Mutations in a minibinder against a DUF3077 domain-containing protein

The starting design is an 81-residue minibinder that lays two helices against the largely helical surface of its target, a DUF3077 domain-containing protein. All structures and binding effects described here come from computation, not experiment.

Target sequence: MIKQIDTPPTTLFTLIPDISTETLLANSYETVCSVSTLLLDLSDDLTGKHRDIALAIHQLSELSVLLVGKAMDQHTPRC

Starting design: SSPAVQLLFSPASILISAISSLLASIAARRRRRKAKAEEEEPEEEEEEEEEEEEDEKIIRKLEKIISILRKQMRRLMRAAA

Computed backbone of the complex, before any changes:
Amino acid sequence: MIKQIDTPPTTLFTLIPDISTETLLANSYETVCSVSTLLLDLSDDLTGKHRDIALAIHQLSELSVLLVGKAMDQHTPRC
Amino acid sequence: SSPAVQLLFSPASILISAISSLLASIAARRRRRKAKAEEEEPEEEEEEEEEEEEDEKIIRKLEKIISILRKQMRRLMRAAA
Repeated sequence: MIKQIDTPPTTLFTLIPDISTETLLANSYETVCSVSTLLLDLSDDLTGKHRDIALAIHQLSELSVLLVGKAMDQHTPRC
Repeated sequence: SSPAVQLLFSPASILISAISSLLASIAARRRRRKAKAEEEEPEEEEEEEEEEEEDEKIIRKLEKIISILRKQMRRLMRAAA
């Protein structure tokens, strides 16, 4: 029995494939922010009904930013 | 898995669906324009090339946004498995 192998090489170190919830939330936040910016930029290339729809989708993406931000607060509260 | 991760699926799915619908509408407009040009005697006009180039730019931008969202959806699906 090898006593010094009390390190956790077989338990937690395979966590590299396990993306943390904090990382997923941060990636989602950055993704939705980027999408929101791209939608607003795209709306400048559109006119009429299509521009109106693009701006509405942009508003939905801004709501999504708020929702993801709320989820981050609930997961990692900073007292 | 985590309730916080579960909350991320709905916004991404809604955005993908809405953006895909907008893309389909613009692509249909582009297709109708090309079909109309084929029925009329084609006169090479610089203005028609500008309209096609603008639609192509818009379509590329929409496809990029959808790709970004689909990539994030795949990450979420792997984490929820």

On the binder's first helix, L8 meets target L25, S28 and V68, L15 meets target L60 and S61, and L22 sits among target H50, I53, A54 and I57. On the second, I58, L62, I65 and L69 follow a nonpolar strip from target L46 to V35, while K57 and K61 form salt bridges with target D45. Every mutation below is in the binder and is judged against the working design, the best sequence up to that point.

The first mutant, A4V+I19Y+R29H, replaces residues that touch target L25 and H75 (A4), L39 and I57 (I19), and H50 (R29). It is predicted to impair binding severely, and no reliable bound structure emerges. Tyrosine may be too bulky for the space at binder position 19, but the mutations cannot be separated.

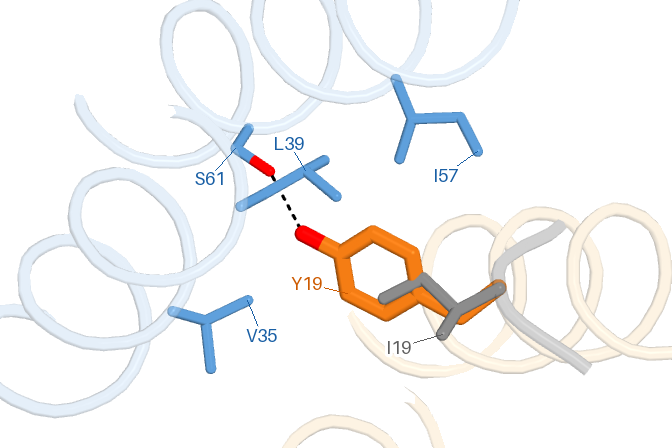
Binder mutation I19Y near target V35, L39, I57 and S61, with the old side chain in gray, the new one in orange and target residues in blue. Throughout, dashed lines are the polar contacts of just the one model drawn; only those that persist from model to model count as bonds in the text.

E45K reverses the charge of a binder residue with no lasting target contact. Predicted binding is unchanged. The lysine also stays clear of the target, which probably explains why its charge matters little.

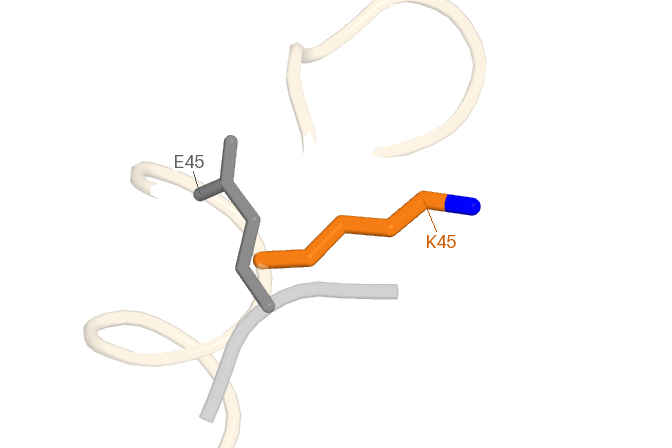
Binder mutation E45K, with no target residue near enough to be drawn.

A4G+K57S+L69M alters the contact of A4 with target L25 and H75, the salt bridge from K57 to target D45, and the contact of L69 with target V35. The calculation disfavors this mutant. Methionine still reaches V35, but glycine only grazes the target, serine loses the salt bridge, and binder K61 lets go of target D41. Weaker charge pairing and a more flexible helix could both contribute.

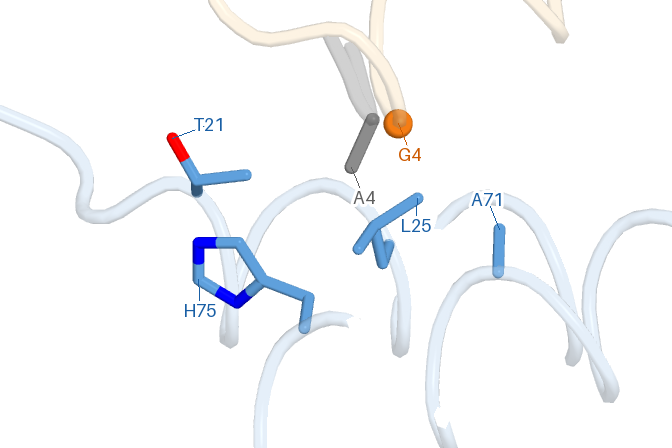
A4G beside target T21, L25, A71 and H75.

P11N+L22V+K64M changes a proline that brushes target S64, the leucine among target H50, I53, A54 and I57, and a lysine without steady contact. It is predicted to diminish binding. N11 gains a hydrogen bond to target S64 and M64 reaches target L38, but V22 keeps only target I53, and the binder's K57 salt bridge disappears. The shorter valine plausibly underfills its site, although it is not tested alone.

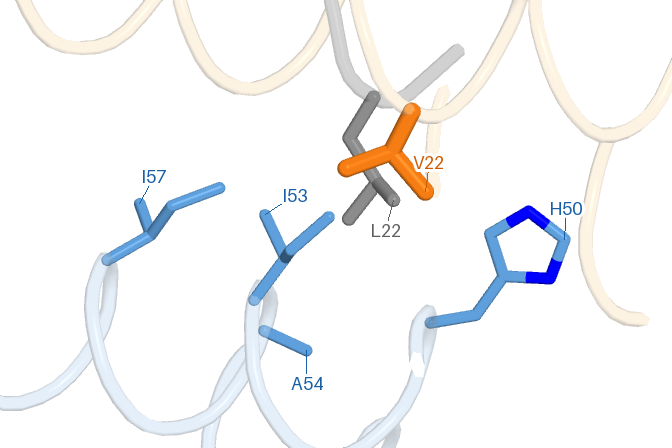
L22V with target H50, I53, A54 and I57.

Q72N shortens an amide that lies against target N27, S28 and T31 and hydrogen-bonds to S28. The calculation is indifferent to it. Asparagine retains that hydrogen bond and the T31 contact, so either amide seems to suit this polar patch.

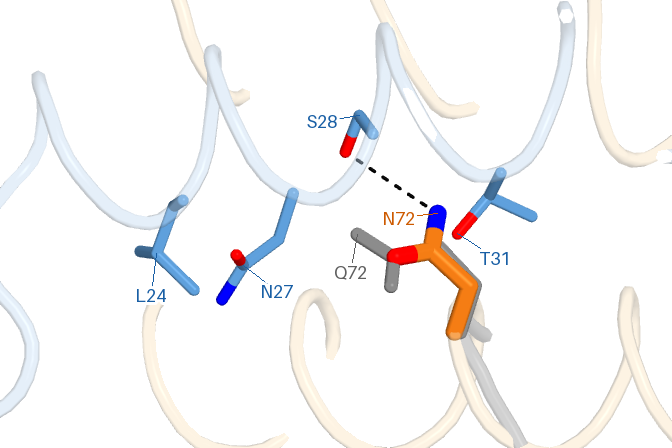
Q72N with target L24, N27, S28 and T31.

L7F replaces a leucine that makes no consistent contact with the target. This mutation is predicted to improve binding. The phenyl ring rests against target L67 and A71, probably burying nonpolar surface that leucine leaves uncovered. F7 enters the working design.

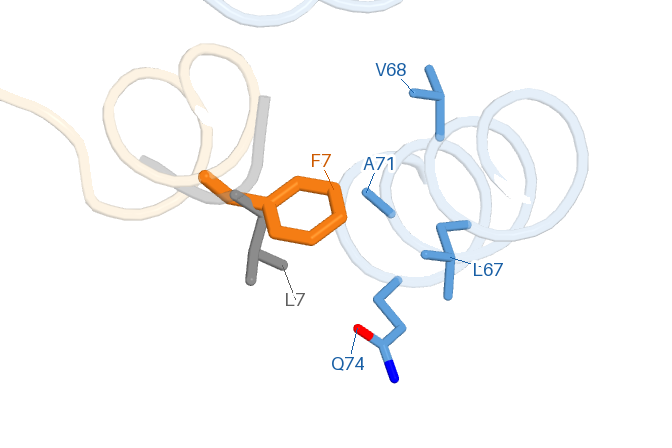
L7F beside target L67, V68, A71 and Q74.

A4I+Q72N+R75M combines the amide shortening with changes to A4, now touching target L25, and R75, which skims target L24 and N27. The calculation favors the combination. I4 meets target T21, N72 hydrogen-bonds to target N27 and S28, M75 lies against target I19, L24 and N27, and binder F7 adds target V68. Since Q72N alone was neutral, the added nonpolar contacts are a plausible source of the gain, though no single mutation can be credited. All three are carried forward.

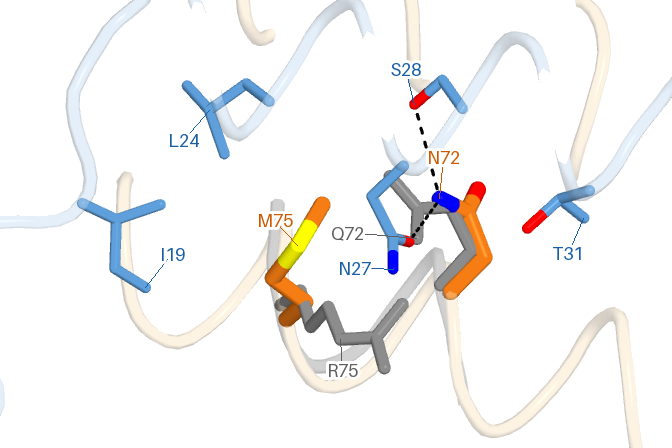
Q72N and R75M with target I19, L24, N27, S28 and T31.

V5T puts a hydroxyl on a side chain that, in the working design, only grazes target L24. No appreciable change in binding is predicted. The similarly shaped threonine makes the same marginal contact, suggesting little depends on it.

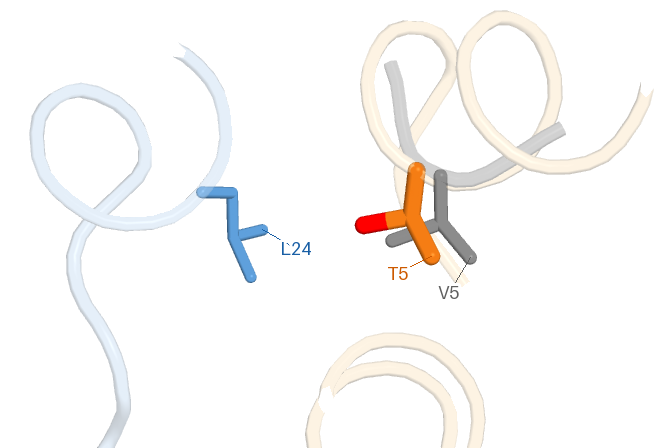
V5T near target L24.

I19T+E50K+L62M involves binder I19, which touches target L39 and I57, the noncontacting E50, and L62, which touches target L42. Predicted binding stays about level. T19 makes only faint contact, K50 makes none, and M62 holds on to target L42. New contacts from binder K64 and I68 to target L38 and V35 may offset what threonine gives up. The working design is retained.

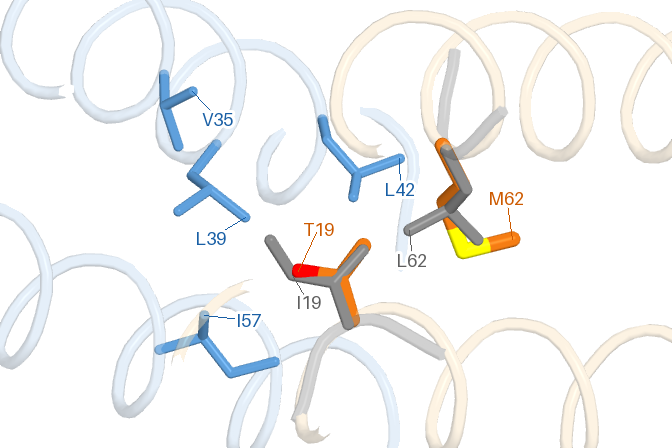
I19T and L62M with target V35, L39, L42 and I57.

E54R reverses a charge that began near target D45 but has no steady contact in the working design. The calculation neither favors nor disfavors it. Arginine finds no lasting partner, so the possible salt bridge apparently does not form.

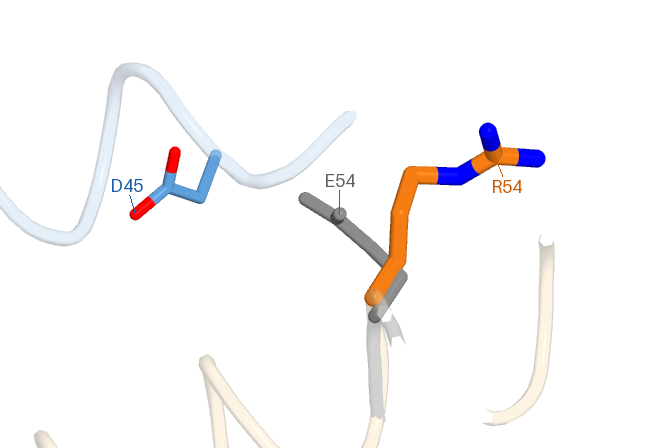
E54R near target D45.

E49K+E54R+I58A changes two noncontacting glutamates and an isoleucine that lies against target L42, D45 and L46. Binding is predicted to be essentially unaffected. K49 stays away from the target, R54 just reaches target D45, and A58 makes only slight contact with target L42 and L46. The contacts do not explain why losing so much of the isoleucine is tolerated.

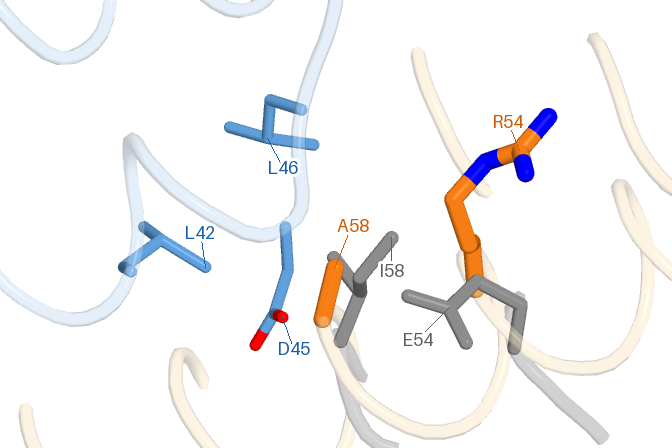
I58A and E54R with target L42, D45 and L46.

I26V trims a side chain resting on target H50. This mutation is neutral in the calculation. Valine keeps the contact, so the extra carbon of isoleucine appears dispensable.

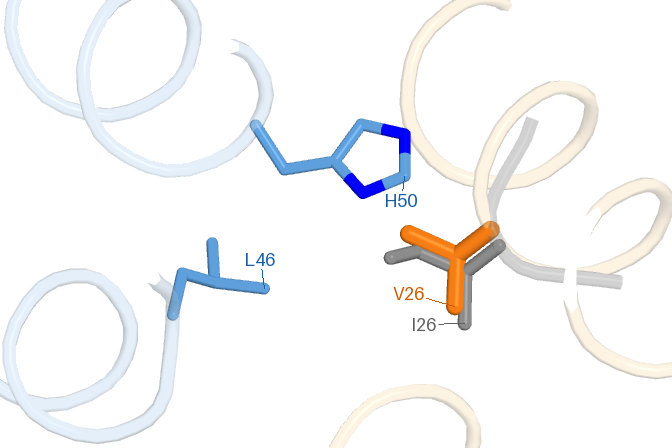
I26V with target L46 and H50.

L69R places a charge where leucine meets target V35. It is predicted to impair binding drastically, leaving no trustworthy bound arrangement. The likely cause is the cost of burying a charged group against a nonpolar surface.

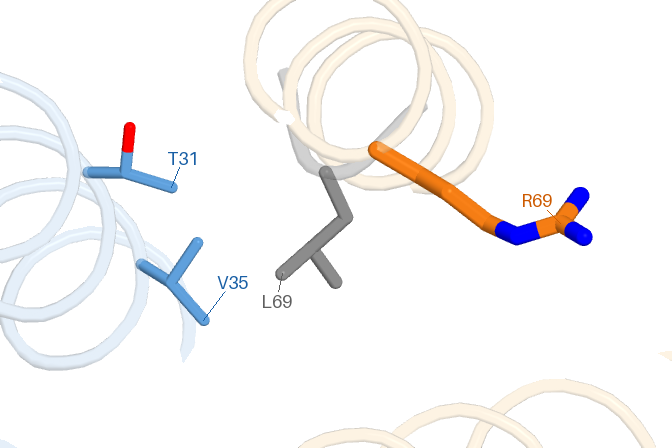
L69R, overlaid on the working design's pose, with target T31 and V35.

L22P+I26L+L69V changes the leucine spanning target H50 to I57, the isoleucine on target H50, and the leucine on target V35. The calculation strongly disfavors it. P22 and L26 make no steady contact, V69 scarcely reaches the target, and binder S25 and R29 both release target H50. Proline probably disrupts the first helix, though the other mutations may add to the loss.

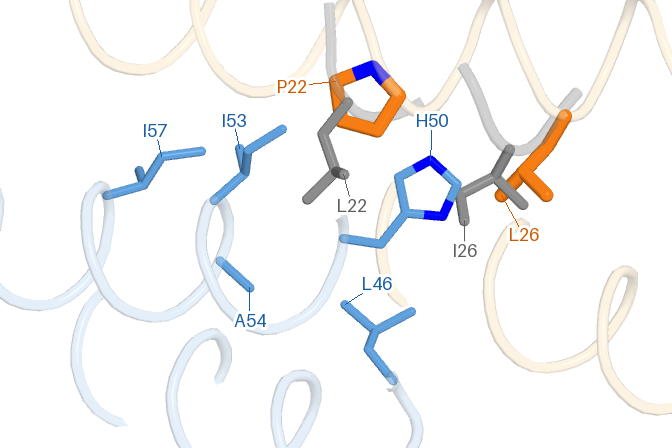
L22P and I26L with target L46, H50, I53, A54 and I57.

P11L replaces the proline that brushes target S64. Predicted binding is much the same. Leucine makes fuller contact with S64, but binder F7 loses target V68 and A71, so gains and losses may cancel.

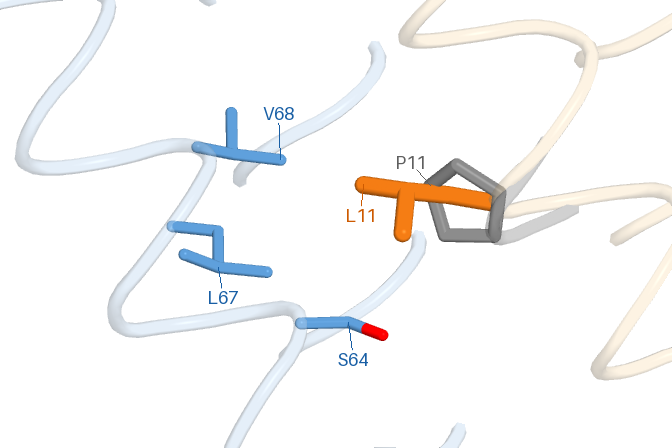
P11L with target S64, L67 and V68.

F7M+L15V+I65M alters the ring on target L67, V68 and A71, the leucine on target L60 and S61, and the isoleucine on target V35, L38 and L39. This mutant is predicted to diminish binding sharply. M7 has no steady contact, V15 keeps only target L60, and M65 trades target V35 for L42. The binder's K57 salt bridge also goes. Although every replacement is hydrophobic, together they seem to fit the surface less well.

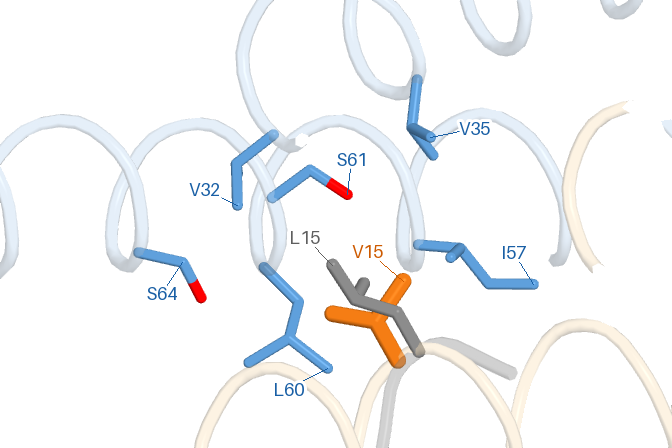
L15V with target V32, V35, I57, L60, S61 and S64.

The best design overall is A4I+L7F+Q72N+R75M. It is predicted to bind better than the starting design, and its interface is modelled with confidence.

Final design: SSPIVQFLFSPASILISAISSLLASIAARRRRRKAKAEEEEPEEEEEEEEEEEEDEKIIRKLEKIISILRKNMRMLMRAAA

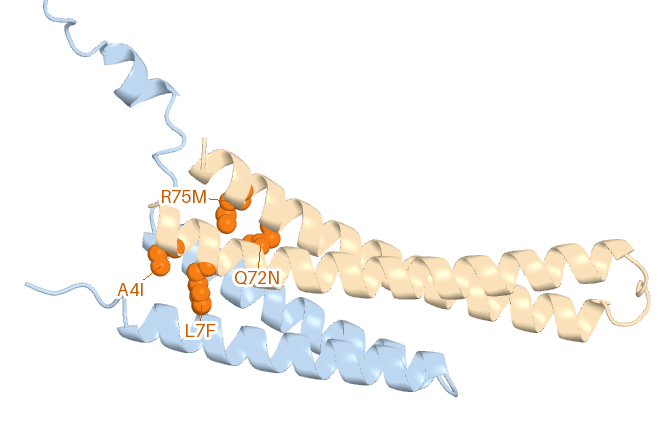
The final complex, with the target in pale blue, the binder in pale orange and side chains that differ from the start as orange spheres.

The predictions favor a binder that covers this target's nonpolar surface with closely fitting side chains from both helices. The clearest single-mutation evidence supports phenylalanine at binder position 7, against target L67, V68 and A71, and a nonpolar residue such as leucine at position 69, against target V35. Binder L8, L15, L22 and I65 supply much of the remaining packing, and I4 and M75 extend it toward target T21, I19 and L24. The polar contacts are served by an amide at binder position 72 for target N27 and S28, serine at 25 for target H50, and lysines at 57 and 61 for the acidic patch at target D41 and D45.

The calculation tolerates conservative changes at binder positions 5 and 26 and smaller residues at 19 and 58 in the combinations tried, but it gives no reward for extra positive charge at 45, 49, 50 or 54. It argues against arginine at binder position 69 and, on the weaker evidence of combined mutants, against tyrosine at 19, proline at 22, valine at 15 or 22, and removal of the lysine at 57.